# Fitting a nanobody to aminoglycoside-2''-adenylyltransferase

This site on aminoglycoside-2''-adenylyltransferase from Bacilli poses a mixed chemical problem. Hydrophobic side chains and exposed loop backbone lie among charged groups, mostly acidic, and covering the former risks stripping water from the latter.

Target sequence: MKMDNKNFATLNEQSKSQLLVLSEIKEIFTTLQEPFWMRGGWAIDFLLGRITRRHNDIDLVAWAYRRKEIERALVEAGYELKPVSELQTDFCKNGIDVQFCFLNRNDDGQIIGNGIPDWIWREDALPTQLFELYGLSVCVMSPHQLLEEKEVYEQIGRTPRVKDVESKKLLRKIIDDLVK

Starting nanobody: EVQLVESGGGVVQPGGSLRLSCAASGFRIDKAIMYWYRQAAGIERELIASIDFLGETNYVDSVKGRFTISRDNSENTMYLQMNSLRAEDTGLYYCAKIKINLNVVSTVSDRLHPVWGQGTLVTVSS

Co-folded model of the target and the binder:
Amino acid sequence: MKMDNKNFATLNEQSKSQLLVLSEIKEIFTTLQEPFWMRGGWAIDFLLGRITRRHNDIDLVAWAYRRKEIERALVEAGYELKPVSELQTDFCKNGIDVQFCFLNRNDDGQIIGNGIPDWIWREDALPTQLFELYGLSVCVMSPHQLLEEKEVYEQIGRTPRVKDVESKKLLRKIIDDLVK
Amino acid sequence: EVQLVESGGGVVQPGGSLRLSCAASGFRIDKAIMYWYRQAAGIERELIASIDFLGETNYVDSVKGRFTISRDNSENTMYLQMNSLRAEDTGLYYCAKIKINLNVVSTVSDRLHPVWGQGTLVTVSS
């Protein structure tokens, strides 16, 4: 996929580099014939079709059963692999941080984080609709799942970060617009 | 069967220290989100500290710098070290395991599903 939208060239350097890394990851997953989903701050930007702020990393979700193949493919493409846990592997290329959260299904068919059986995701968390930004089309976690994750962290006692307050506001508006 | 058993409560003077334990069975504490709550007489339980499956801890402001949550994964036990105790720290202390279920269609359903221990009493008095 080629990122040659003329507005792309006017983006700040960090956003350009992150979108190029994401484009490469999409090509890798196309070759693997596996889906992935956007999570985190970039997910909101894809849902809106515009960049709302600068992001520190790229936050992605994929199925755990292909985790080893995904990790191998990224390492072969020059990513530095940093394992974190059963749930997550971090990658870095050219100073761009990428996080993969890996998912599984429990015995009842519910979506859980790999190795985290007590956090059950929404059944509609992983829609197949594509969202486009600067010529790059990706799947995005449902806005309901994105919002509810942030709300749960507050329910368990975390003080919201400033960016989380704004993200929840945007997500609520996205959800309200879907109902209409 | 998930069970949580608190211990280590007692009577202590202001400025003193206590260490609470929460022994878990039926699950692994390093794969759960674990909490300490306390309840003073006539008041709802309040969250005071948490530790998640990554080891990340959170504290409410009233206990920051005085209380430390930790765990021993080999003993499947969580701890609360309480220092510089004050009269307002008096109460029944509970540990909890919380299951989070976002796959709920009912608007009246609670996303958080706690399992509680029996509690251990802490009394701070002169």

All structures and outcomes here are computed, and nothing rests on a binding measurement. Residues are numbered sequentially along each chain, not by an antibody scheme. Each mutant is built on and compared with the working design, the best variant so far.

## 1. I100L

I100L, in CDR3, is predicted to be deleterious and is dropped. Leucine keeps the backbone hydrogen bonds to target Asp118 and Ile120 and still rests against Trp119 and Val152. Nearby, however, binder Leu102 and Asn103 lose their packing with target Glu148 and Glu123, respectively, so the altered branching may shift the loop.

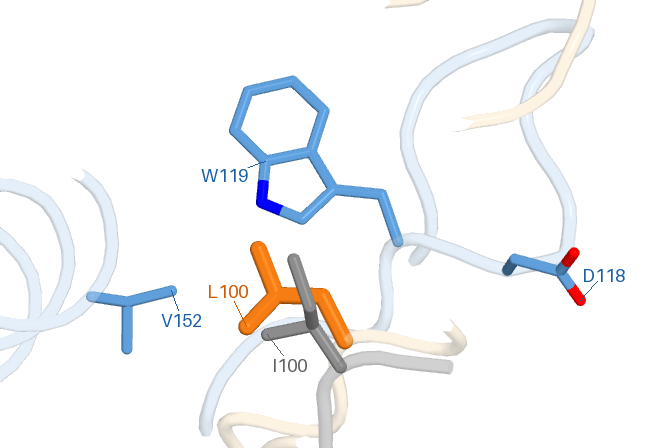
I100L beside target Asp118, Trp119 and Val152, with the old side chain gray, the new one orange and target residues blue. In every panel, a dashed line is a polar contact in that particular model; the text follows the consensus of the predictions, so the two can differ.

## 2. L54F and L102D

With L54F in CDR2 and L102D in CDR3, the nanobody is predicted to bind more weakly. Binder Leu54 only grazes target Ser85, and phenylalanine finds no stable partner. Binder Asp102 adds hydrogen bonds to target Trp119 and Gln145, but puts a negative charge beside Glu148, where leucine makes a packing contact. Repulsion is plausible, although the pair does not isolate it. Neither mutation is kept.

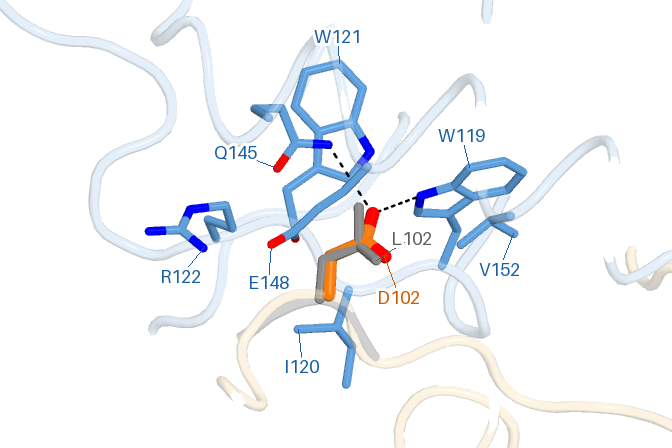
L102D among target residues including Trp119, Trp121, Gln145 and Glu148.

## 3. Y35W

Y35W, in CDR1, comes out ahead in the prediction and enters the working design. Both rings lie against target Ile156, and binder Arg111 gains a hydrogen bond to target Gln155. The benefit may come from that bond or from the indole's fit against the isoleucine.

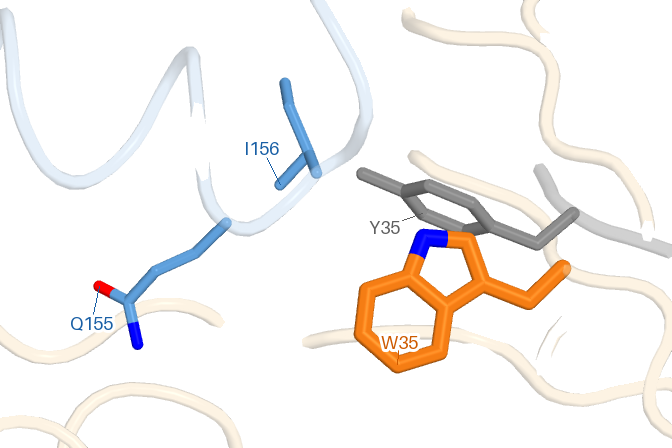
Y35W with target Gln155 and Ile156.

## 4. I98E

The CDR3 mutant I98E is predicted to bind far more weakly and is discarded. Isoleucine makes only glancing contact with target Asp118. A carboxylate might repel that residue or disturb CDR3, but the mutant cannot be placed reliably on the target, so contacts cannot settle the cause.

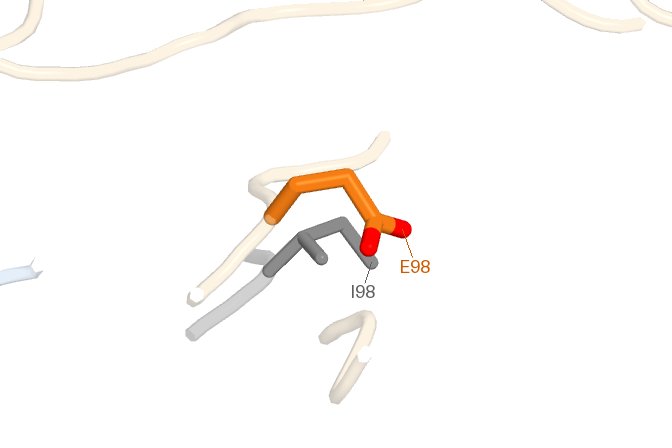
I98E, with no target residue near enough to be drawn.

## 5. N58R

N58R, in CDR2, is predicted to be neutral and is not adopted. Asparagine lies against target Gly157 and Arg158. Arginine adds a hydrogen bond to the Gly157 backbone but brings its charge near Arg158, while binder Ser50 loses its bond to the target Ile156 backbone. These effects may cancel.

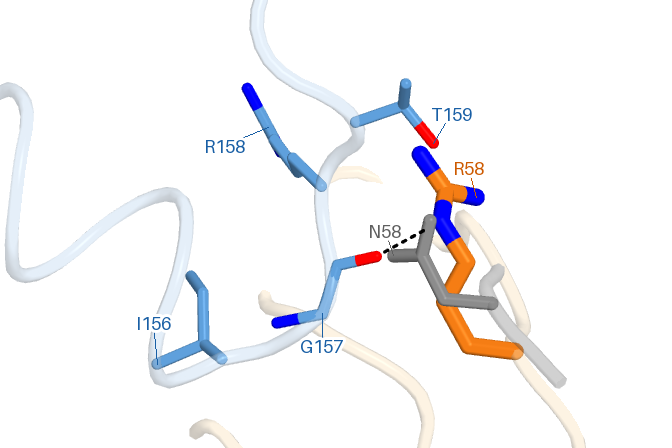
N58R with target Ile156, Gly157, Arg158 and Thr159.

## 6. W35L and I100K

Pairing W35L in CDR1 with I100K in CDR3 comes out behind in the prediction, so neither is retained. Both positions keep their partners, but contacts shift elsewhere, and binder Arg111 loses its hydrogen bond to target Gln155. Lysine's charge may sit poorly against target Trp119 and Val152, though the change at binder position 35 could also contribute.

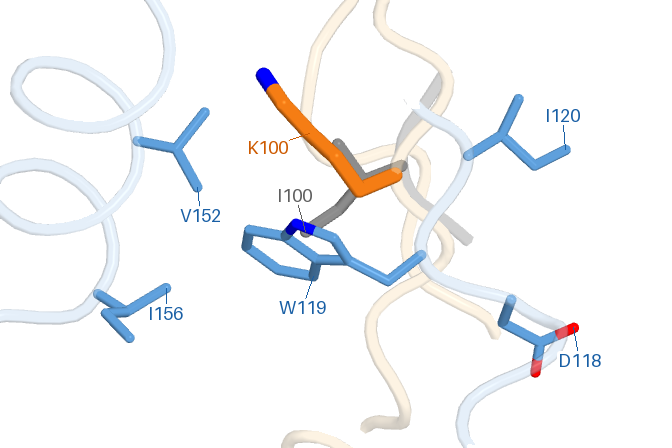
I100K with target Asp118, Trp119, Ile120, Val152 and Ile156.

## 7. N58T

Predicted binding is essentially unchanged by N58T in CDR2. Threonine meets target Gly157 and Arg158 just as asparagine does, suggesting a tolerant position. The working design keeps Asn58.

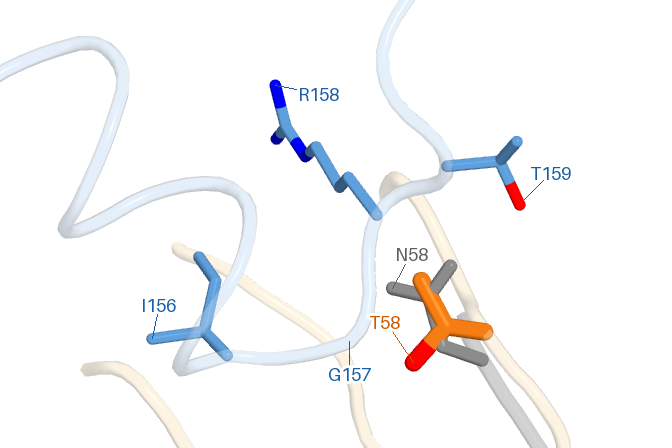
N58T next to target Ile156, Gly157, Arg158 and Thr159.

## 8. D52E and N103G

D52E in CDR2 and N103G in CDR3 together come out level in the prediction and are not carried forward. Binder Glu52 preserves the salt bridge to target Arg158 and also reaches Ile156. Binder position 103 only skims the target loop around Arg122 with either residue. Elsewhere, binder Ile33 gains contact with target Trp119, perhaps offsetting the lost bond from binder Arg111 to target Gln155.

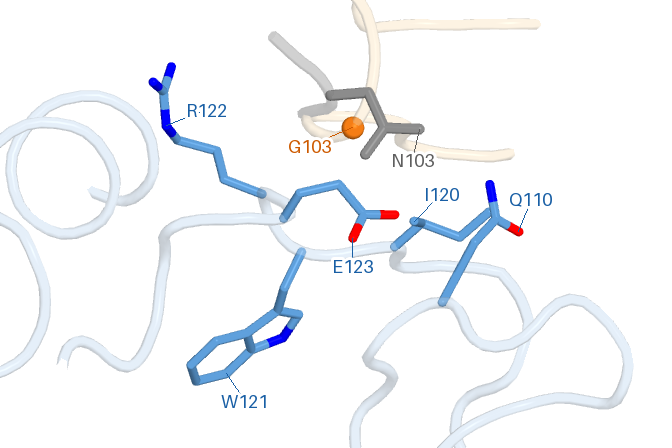
N103G with target Gln110 and Ile120 through Glu123.

## 9. W35Y and N101D

The combination of W35Y in CDR1 and N101D in CDR3 is predicted to be deleterious and is set aside. Binder Tyr35 bonds to the backbone of target Gln155, but binder Arg111 loses its own bond to that residue. Binder Asp101 touches target Ile120, as asparagine does. Undoing Y35W could explain the result, leaving the effect of N101D uncertain.

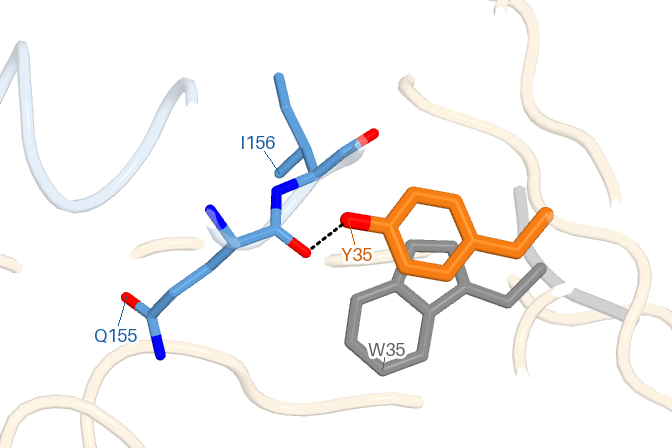
W35Y beside target Gln155 and Ile156.

## 10. R111N

The CDR3 mutant R111N is predicted to bind more weakly, so arginine stays. Its long, positive side chain forms salt bridges with target Glu148 and Glu151 and a hydrogen bond with Gln155. Short, neutral asparagine scarcely reaches Glu148, and losing those interactions probably explains the decline.

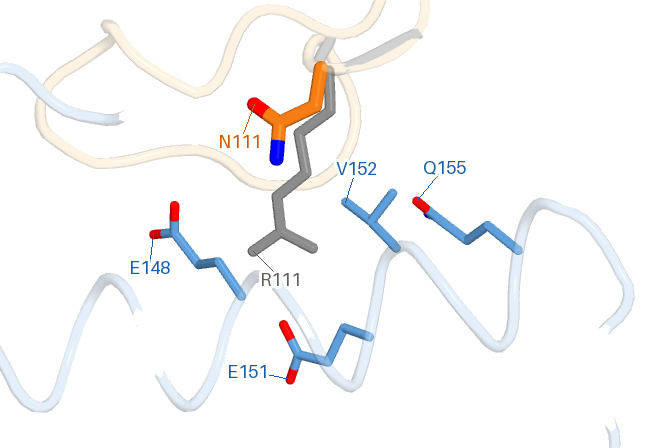
R111N with target Glu148, Glu151, Val152 and Gln155.

## 11. K31R

K31R, in CDR1, is predicted to be beneficial and joins the working design. Arginine retains lysine's salt bridge to target Glu86 and also lies against Gly115 and Pro117. Its broad guanidinium group seems to add packing without sacrificing the charge pair.

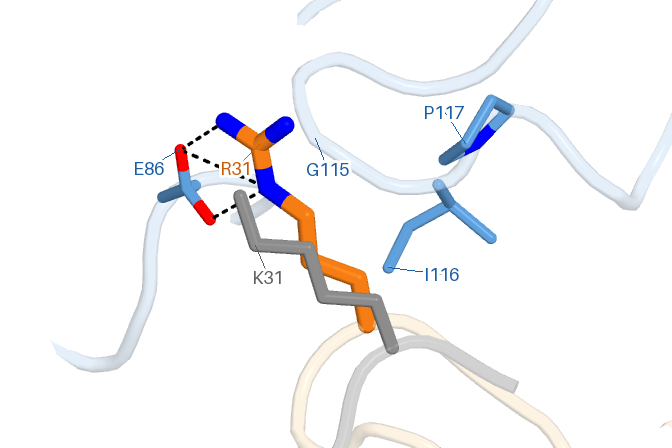
K31R with target Glu86, Gly115, Ile116 and Pro117.

## 12. W35M and D52L

The mutant carrying W35M in CDR1 and D52L in CDR2 is predicted to bind more tightly and becomes the working design. Binder Met35 stays against target Ile156, while Leu52 trades aspartate's salt bridge with target Arg158 for contact with Tyr153 and Ile156. Binder Ile33, Leu47 and Arg111 gain packing with target Trp119, Ile156 and Val152, respectively, although binder Arg31 leaves target Gly115. Better nonpolar coverage may outweigh the lost charge pair, but neither mutation can be credited alone.

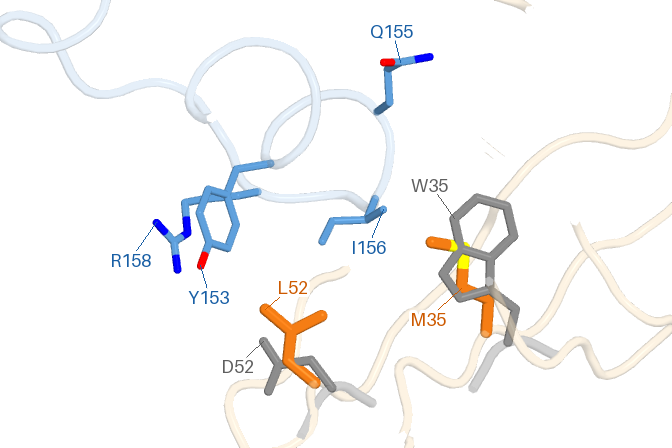
D52L and W35M with target Tyr153, Gln155, Ile156 and Arg158.

## 13. L112I

L112I, in CDR3, is predicted to be neutral and is left out. Leucine touches target Gln155 and Ile156, whereas isoleucine keeps only Gln155. Other binder side chains surround Ile156, which may make the loss affordable.

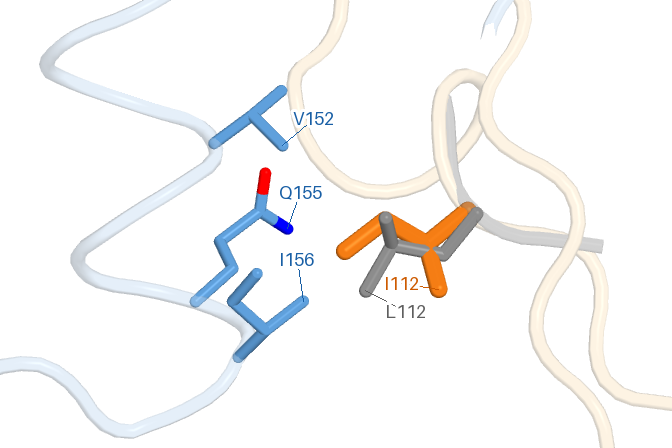
L112I with target Val152, Gln155 and Ile156.

## 14. S106G

S106G, also in CDR3, comes out about even in the prediction, and serine remains. Neither residue holds a lasting contact with the target, and the gains and losses elsewhere appear to balance.

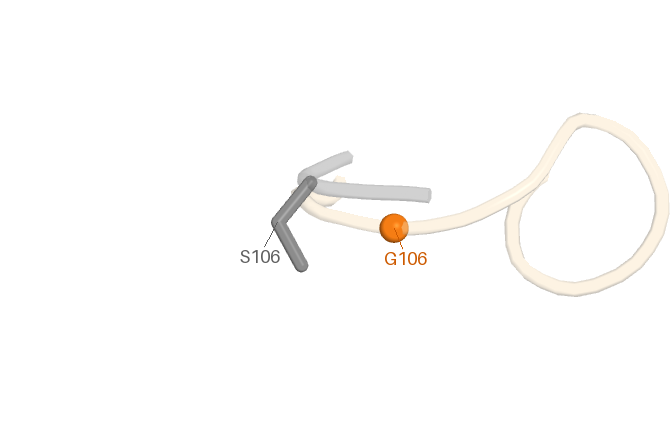
S106G, with no target residue within drawing range.

## 15. F53V

F53V, in CDR2, makes little difference to predicted binding and is not taken up. Phenylalanine spans target Leu87, Ile116 and Trp119, while valine reaches only Ile116. The contacts do not explain why this costs so little.

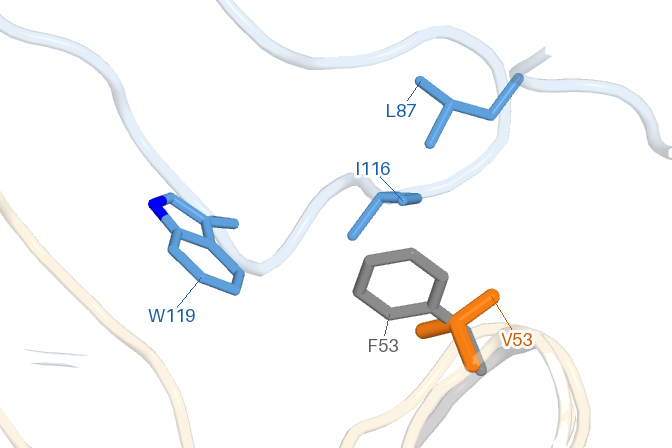
F53V with target Leu87, Ile116 and Trp119.

## What this target wants from a binder

The best design overall is mutant 12, which differs from the start by K31R, Y35M and D52L. It is predicted to bind far more tightly than the start, with a confidently modelled interface.

Final sequence: EVQLVESGGGVVQPGGSLRLSCAASGFRIDRAIMMWYRQAAGIERELIASILFLGETNYVDSVKGRFTISRDNSENTMYLQMNSLRAEDTGLYYCAKIKINLNVVSTVSDRLHPVWGQGTLVTVSS

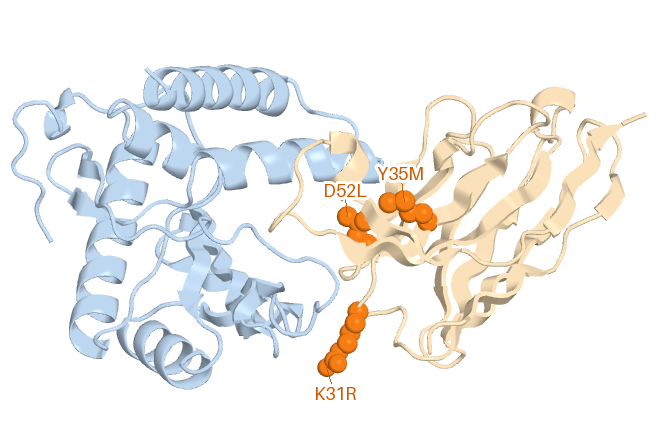
The final complex, with the target pale blue, the binder pale orange and side chains that differ from the start as orange spheres.

The predictions favor a CDR3 that pairs its backbone with target Asp118 and Ile120, with nonpolar side chains at binder positions 98, 100 and 102, and isoleucine over leucine at 100. They also favor a hydrophobic cluster around target Ile156, with binder Met35 and Leu52 as a pair alongside Ile33 and Leu47.

Around this core, the favored design matches charges. Binder Arg31 meets target Glu86, and binder Arg111 meets target Glu148 and Glu151. Binder Lys97 and Glu56 pair with target Asp118 and Arg158, though neither is varied here. Binder positions 53, 58, 106 and 112 tolerate the substitutions tried.

The predictions argue most strongly against glutamate at binder position 98, and also against replacing Arg111 with a short, neutral residue. Charges at 100 and 102 look unfavorable too, although that evidence comes only from double mutants.